A leucine on a helix of HPr, a phosphocarrier protein from Bacillales, lies beside an isoleucine to form a hydrophobic patch, with serines, an arginine and an aspartate nearby. This surface is the target of a 124-residue nanobody. All structures and binding effects described here are predicted by computation, and none has been measured.

HPr sequence: MKEQSVIVQLESGLHARPASEFVSAAQRFSSKISLQVGDKTVDGKSILGILSLAVAKGTQVVVQADGQDEEEAVRALTSILASAQ

Starting nanobody: QVQLVESGGGLVQPGGSLRLSCAASGFTFSDNMMGWFRQDPGKEREFVAALDSSGRYAAYADSVKGRFTISRDNAKNTLYLQMNNPKPEDTAVYYCARLKFDPDTPEGLYVDYWGQGTQVTVSS

Predicted structure:
Amino acid sequence: MKEQSVIVQLESGLHARPASEFVSAAQRFSSKISLQVGDKTVDGKSILGILSLAVAKGTQVVVQADGQDEEEAVRALTSILASAQ
Amino acid sequence: QVQLVESGGGLVQPGGSLRLSCAASGFTFSDNMMGWFRQDPGKEREFVAALDSSGRYAAYADSVKGRFTISRDNAKNTLYLQMNNPKPEDTAVYYCARLKFDPDTPEGLYVDYWGQGTQVTVSS
């Protein structure tokens, strides 16, 4: 299992299109993907799970991956969240 | 062919309870996000609740939070809506729906298949 903390830099946070793009990226990895905000952890491959976090720009999140591609998954998904798009 | 068949509607007193069921067939139920919508005559259909394919993550309209619970049994291909403490304004035809994510919609969700609906009437 690998995890990394990141501050979300996406202008719209994880809503609508950025949420869909994150979930689509997460679904490409065989690892179990989790996203944690405070005490709340959701499945990173679930669009309803991601939207329920209501993540805004500036929110600190922890990306967690557990599986054969866990290192690549954490790297790719944190890069998406740290993007200034 | 996709079929969504609602049941369990009827007359209920305010403060009582009612459980709606939706039997699904013609697709892999456990791979699909599902939801409930409702409609008064002459109005547009209104979102009530959505549930992810695993049954772990739900979203609710503000008007039903704390009173209604969406759930599913993937082994039985069945979606449920538990309606506790219903109010007269909950009177509507309730529709089971198969949902898809669409990032180009305001809410990120759209309905690709509707059930036939079941009437719920909350007496005053």

Numbering runs sequentially along each chain, without an antibody scheme. Target residues are marked HPr; all others belong to the nanobody.

At the start, Met33 of CDR1 rests on HPr Ile47 and Leu48. In CDR2, Asp52 hydrogen-bonds to HPr Ser46, Arg56 pairs with HPr Asp43, and Tyr57 covers HPr Val42, Asp43, Ser46, Leu48 and Gly49. In CDR3, Phe101 contacts HPr Ser20 and Ile47, Pro103 meets HPr Ser20, and Asp104 forms a salt bridge with HPr Arg17. Each mutant is made from, and compared with, the best design so far, called the working design.

Met33Thr/Asp104Trp is predicted to destabilize the complex. No reliable pose emerges, so the new contacts are unknown. Threonine offers HPr Ile47 and Leu48 less hydrophobic surface than methionine, and tryptophan cannot form the salt bridge; either could matter.

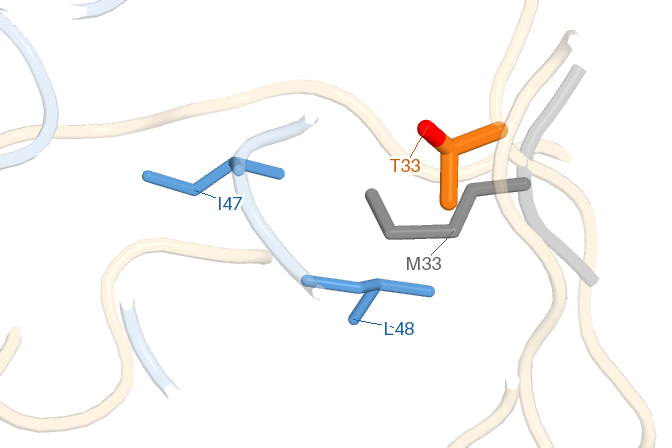
Met33Thr near HPr Ile47 and Leu48, with the old side chain gray, the new one orange and target residues blue. The close-ups each come from a single predicted structure, whose polar contacts are dashed; only those that persist from model to model count as bonds in the text.

Ala50Val/Pro103Gly leaves predicted stability about the same. Valine in CDR2 presses on HPr Leu48, which alanine only grazed, while glycine gives up most of proline's contact with HPr Ser20. A gain and a loss may cancel, and neither substitution is kept.

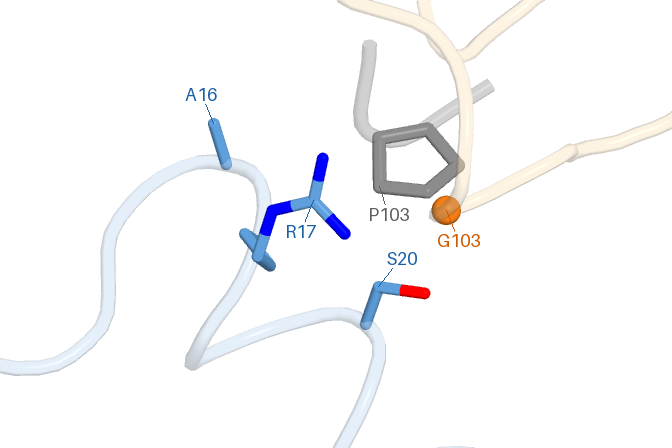
Pro103Gly with HPr Ala16, Arg17 and Ser20.

Leu51Val/Asp104Trp is about as likely to bind as the working design, by the model. Position 51 in CDR2 skims HPr Leu48 with either side chain, and tryptophan only brushes HPr Arg17. The salt bridge thus appears dispensable, which points to Thr33 as the likelier problem in the first mutant. The starting design stays.

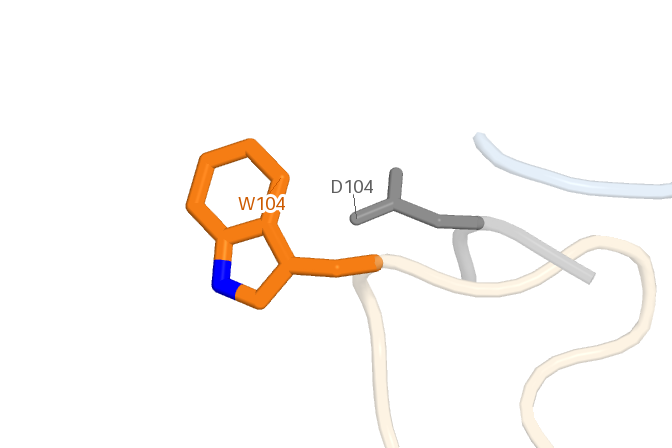
Asp104Trp, with the old binder laid onto the new pose and no HPr residue near enough to draw.

Met33Ile/Asp102Ser is predicted to stabilize the complex and becomes the working design. Neither new residue touches much: Ile33 lightly meets HPr Ile47 and Leu48, and Ser102 grazes HPr Ser20, where aspartate had no steady contact. Elsewhere, Pro106 gains a backbone-to-backbone hydrogen bond with HPr Arg17 and Leu109 settles on HPr Ile47, although Asp52 loses its hydrogen bond. The benefit may come from a better-seated CDR3.

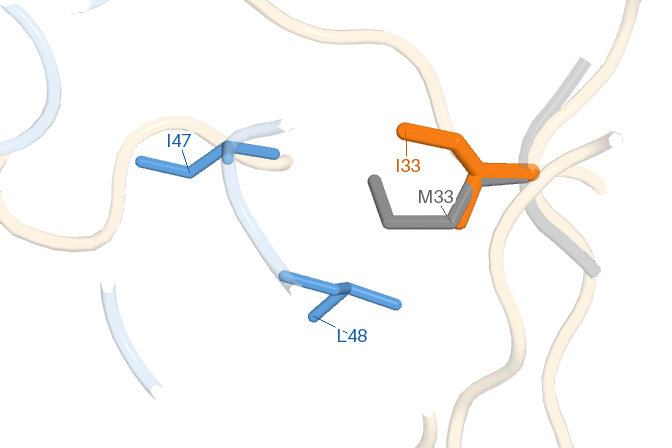
Met33Ile beside HPr Ile47 and Leu48.

With Pro106Ile/Leu109Trp, the model finds binding less likely. Both new CDR3 contacts disappear: Ile106 merely skims HPr Ala16 and Arg17, and Trp109 has no steady partner, perhaps being too bulky for leucine's place on HPr Ile47. The return of the Asp52 hydrogen bond does not compensate.

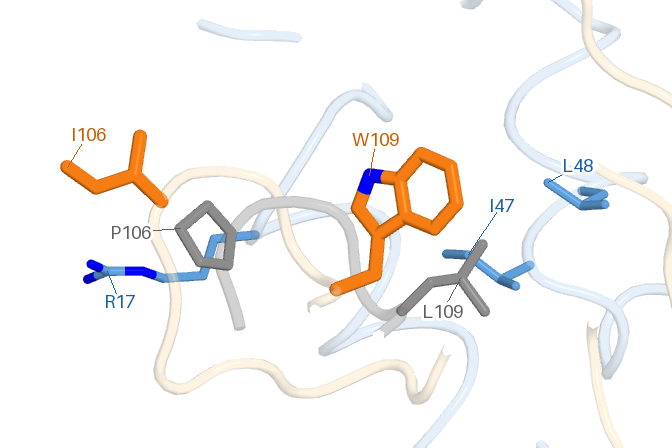
Pro106Ile/Leu109Trp with HPr Arg17, Ile47 and Leu48.

Leu51Arg/Tyr57Asn is predicted to destabilize the complex severely, and no pose can be trusted. Tyrosine spanned five target residues and hydrogen-bonded to the backbone of HPr Asp43, a reach asparagine lacks. Arginine also puts a charge at a hydrophobic position that probably faces the nanobody core, so the damage could have either source.

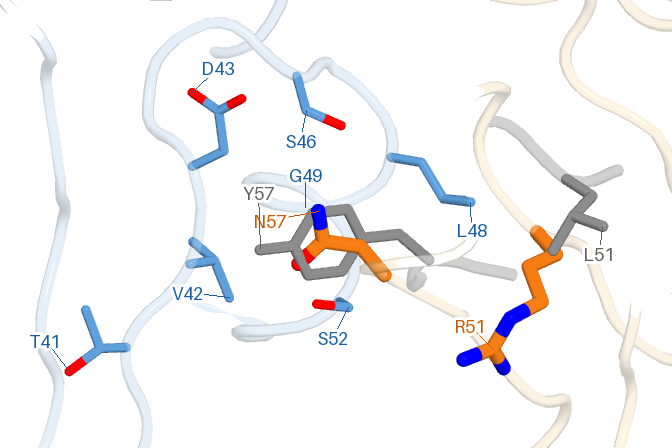
Tyr57Asn/Leu51Arg with HPr Val42, Asp43, Ser46, Leu48 and their neighbors.

For Ala50Trp/Asp104Gln/Gly108Asn, predicted stability is essentially unchanged. The pose shifts as Trp50 spreads over HPr Leu48, Leu51 and Ser52. In CDR3, Asn108 hydrogen-bonds to the backbone of HPr Ala16, while Gln104 has no steady contact. However, Tyr57 leaves HPr Asp43 and Ser46, and Phe101 leaves HPr Ser20. New contacts seem to be traded for old ones, and the mutant is set aside.

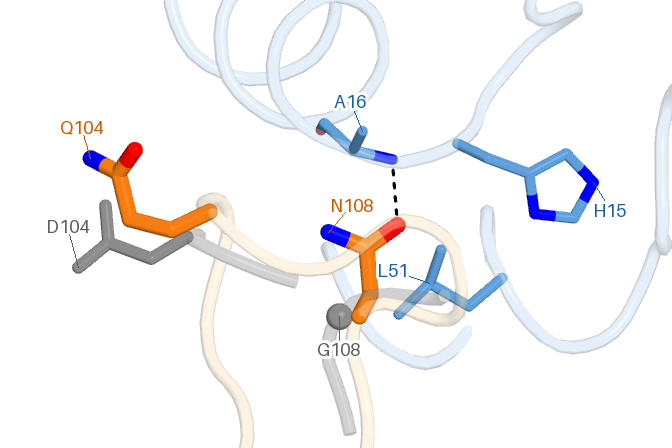
Gly108Asn/Asp104Gln with HPr His15, Ala16 and Leu51, the old binder laid onto the new pose.

Asn32Tyr/Thr105Ser is less likely to bind, by the model. Position 32 in CDR1 has no steady target contact before or after, and position 105 in CDR3 still only brushes HPr Arg17 and Ser20. The contacts do not explain this result.

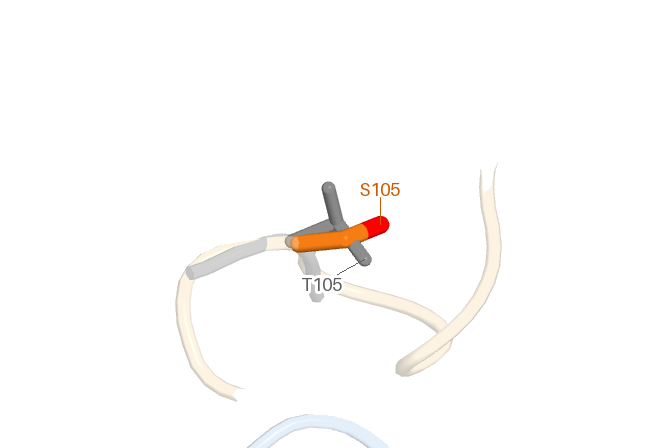
Thr105Ser, with no HPr residue close enough to draw.

Phe101Leu/Leu109Phe is predicted to destabilize the complex. In the working design, Phe101 reaches HPr Ser20, Val23, Ser24, Gln27 and Ile47; leucine keeps only the last. Phe109 leaves HPr Ile47 and scarcely meets HPr Leu48, and Pro106 loses its backbone bond. Both aromatics tried at 109 lose leucine's contact, suggesting that a ring fits poorly there.

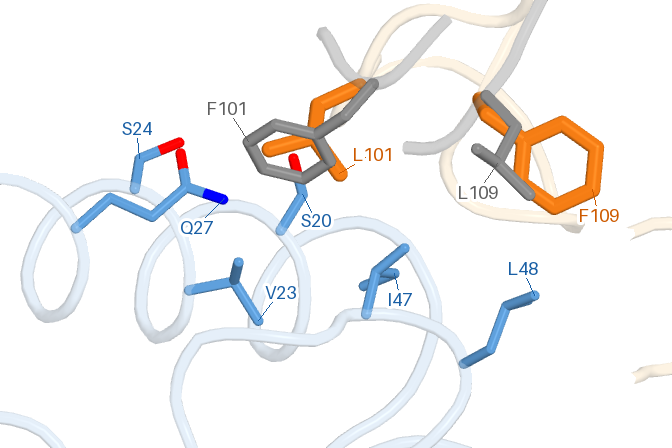
Phe101Leu/Leu109Phe with HPr Ser20, Val23, Ser24, Gln27, Ile47 and Leu48.

Phe101Leu/Pro103Phe/Pro106Ser is more likely to bind, by the model, and becomes the working design. Leu101 sits on HPr Val23 and Ile47, while Phe103 lies along the helix at HPr Ser20, Glu21 and Ser24. Ser106 gives up the backbone bond to HPr Arg17, but the backbone of Phe103 now makes one. The Ser102 backbone bonds to HPr Ser20, and Asp52 regains HPr Ser46. Replacing two rigid prolines may let the loop follow the helix, though no single substitution can be credited.

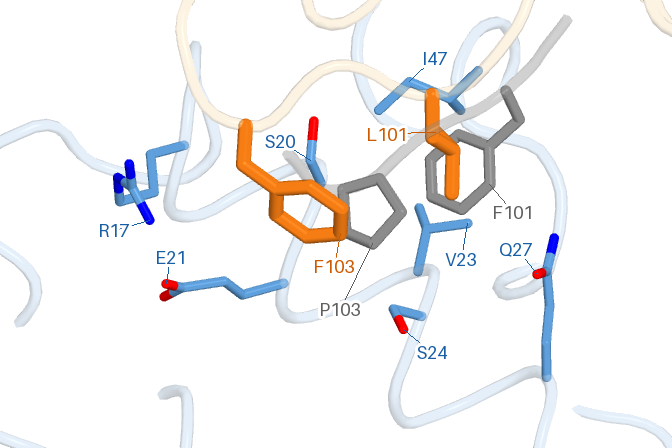
Phe101Leu/Pro103Phe with HPr Arg17, Ser20, Glu21, Val23, Ser24, Gln27 and Ile47.

For Lys100Leu/Leu101Phe/Phe103Pro, the prediction is a strongly destabilized complex. Phe101 recovers its broad contact, but Pro103 rests only on HPr Ser24. The backbone bonds from 102 and 103 vanish, while one returns at 106. This supports the value of the previous loop arrangement, although Leu100, which like lysine makes no steady target contact, may contribute indirectly.

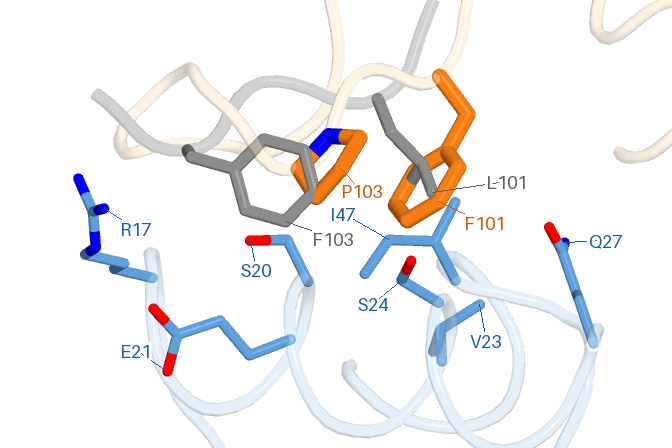
Leu101Phe/Phe103Pro with HPr Arg17, Ser20, Ser24, Ile47 and nearby residues.

Ala50Leu/Glu107Asp lowers the modelled likelihood of binding. Leu50 adds contact with HPr Leu48, and position 107 in CDR3 stays at the fringe of HPr Leu51, so the contacts offer no clear cause. None of the mutants with a larger residue at 50 has come out ahead.

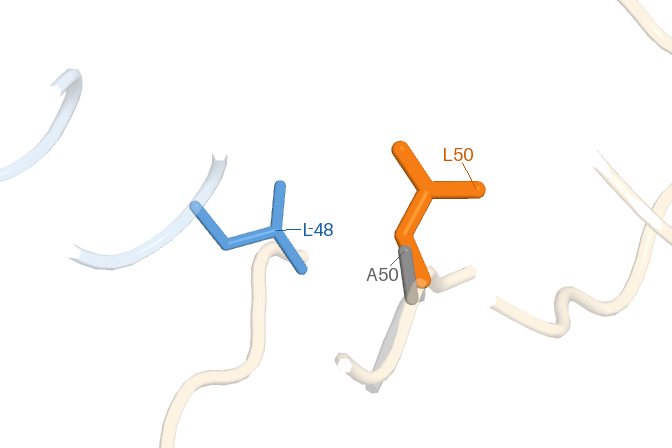
Ala50Leu beside HPr Leu48.

Tyr57Phe/Phe103Tyr, which removes one hydroxyl and adds another, is predicted to destabilize the complex. Tyr103 keeps phenylalanine's contacts and adds a hydrogen bond to HPr Ser24. Phe57 retains most of its packing but loses HPr Ser46 and the bond to the HPr Asp43 backbone. The hydroxyl at 57 is plausibly the more valuable of the two.

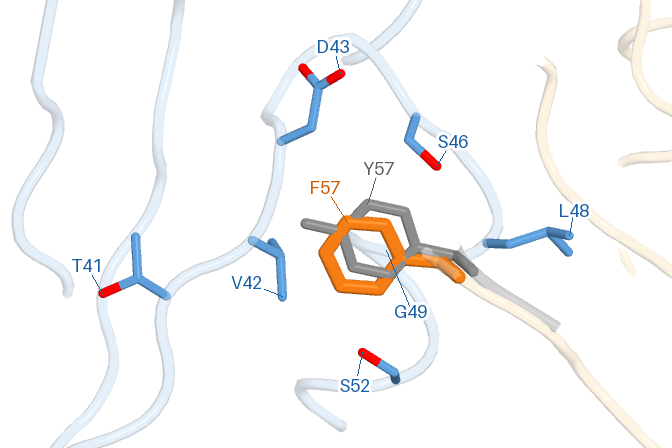
Tyr57Phe with HPr Val42, Asp43, Ser46, Leu48 and their neighbors.

Asp52Met/Ser102Gln/Phe103Ile is far less likely to bind, by the model, and yields no dependable pose. Methionine cannot replace aspartate's hydrogen bond to HPr Ser46, glutamine may crowd the approach to HPr Ser20, and isoleucine lacks a flat ring to lay on the helix. Their effects cannot be separated.

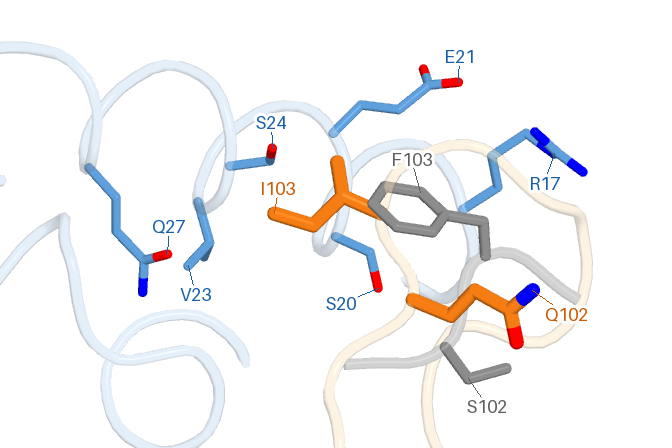
Phe103Ile/Ser102Gln with HPr Arg17, Ser20, Glu21, Ser24 and neighbors, the mutant laid onto the earlier design's pose.

Asp31Ser/Gly108Asn is predicted to stabilize the complex and is carried forward. Glycine only grazed HPr Ser20 and Ile47. Asparagine packs against HPr Ala16, Ile47 and Leu51 and hydrogen-bonds to both HPr Ser20 and the HPr Ala16 backbone, as suits an amide that can donate and accept. Position 31 in CDR1 has no steady contact either way, so Asn108 is the likelier contributor, although it brought no net gain in the earlier mutant with a shifted pose.

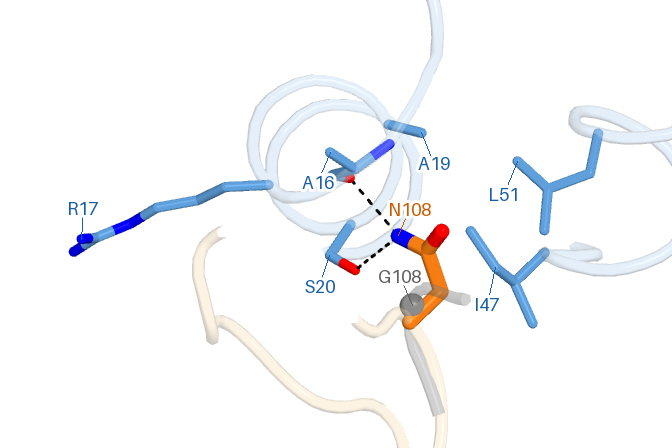
Gly108Asn with HPr Ala16, Arg17, Ala19, Ser20, Ile47 and Leu51.

With Ser102Asp/Asn108Phe, the complex is predicted to be greatly destabilized, and its pose is uncertain. Phenylalanine cannot make either of asparagine's hydrogen bonds and may not fit its space. Aspartate restores a charge at a position whose backbone had bonded to HPr Ser20, which could also disturb the loop.

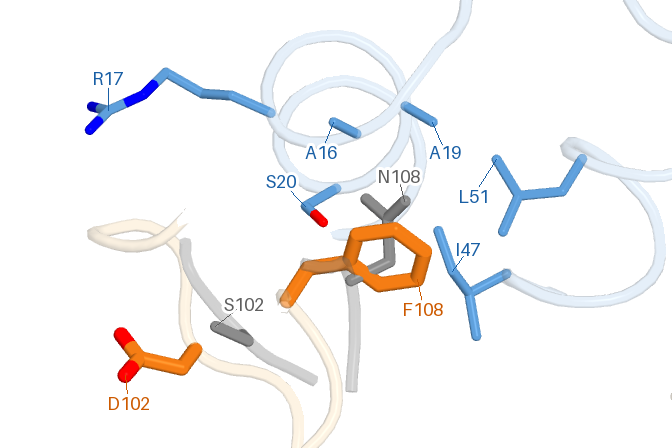
Asn108Phe/Ser102Asp with HPr Ala16, Arg17, Ala19, Ser20, Ile47 and Leu51.

Ala58Ile/Ser102Ala/Phe103Leu is less likely to bind, by the model. Ile58 in CDR2 loses a marginal contact with HPr Leu48, and Ala102 keeps the backbone bond to HPr Ser20, showing that it needs no hydroxyl. Leu103 retains only HPr Ser20, losing HPr Glu21, Ser24 and the bond to Arg17. The missing ring is the most plausible cause.

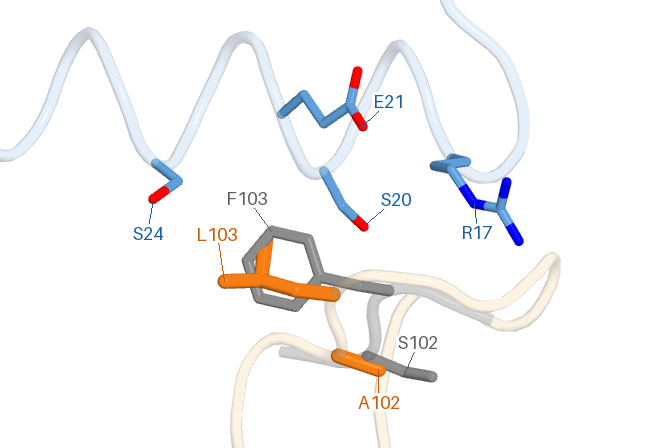
Phe103Leu/Ser102Ala with HPr Arg17, Ser20, Glu21 and Ser24.

The best design overall carries Asp31Ser/Met33Ile/Phe101Leu/Asp102Ser/Pro103Phe/Pro106Ser/Gly108Asn. By the model it is far more likely to bind than the starting nanobody, and its interface is predicted with confidence.

Final nanobody: QVQLVESGGGLVQPGGSLRLSCAASGFTFSSNIMGWFRQDPGKEREFVAALDSSGRYAAYADSVKGRFTISRDNAKNTLYLQMNNPKPEDTAVYYCARLKLSFDTSENLYVDYWGQGTQVTVSS

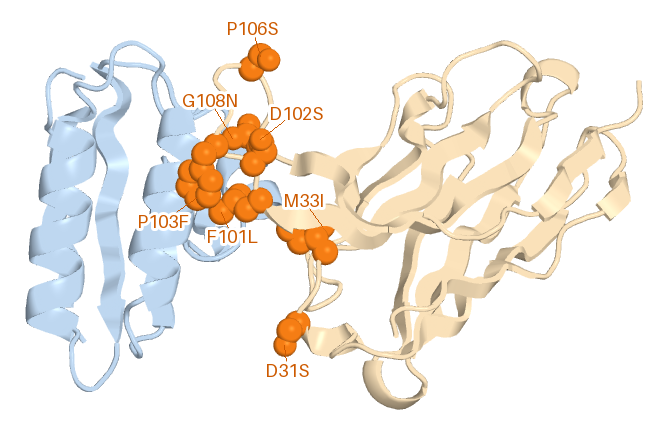
The final complex, with HPr pale blue, the nanobody pale orange and side chains that differ from the start as orange spheres.

The predictions favor a binder that grips HPr with two loops. In CDR2, they favor tyrosine at 57, whose ring covers HPr Val42 and Leu48 and whose hydroxyl appears to bond to the HPr Asp43 backbone, along with aspartate at 52 facing HPr Ser46. In CDR3, they favor leucine at 109 on HPr Ile47, a small neutral residue at 102, and an aromatic ring along the helix at 103, with leucine accompanying it at 101. Asparagine at 108 supplies hydrogen bonds to HPr Ala16 and Ser20, while HPr Arg17 can be engaged through the binder's backbone without a salt bridge.

Because substitutions were tested in groups, the cautions are inferences too. The predictions argue against aromatics at 108 or 109, a charged or long side chain at 102, losing the ring at 103, and replacing Tyr57. Extra bulk at 50 adds contact with HPr Leu48 but brings no predicted benefit in any combination tried.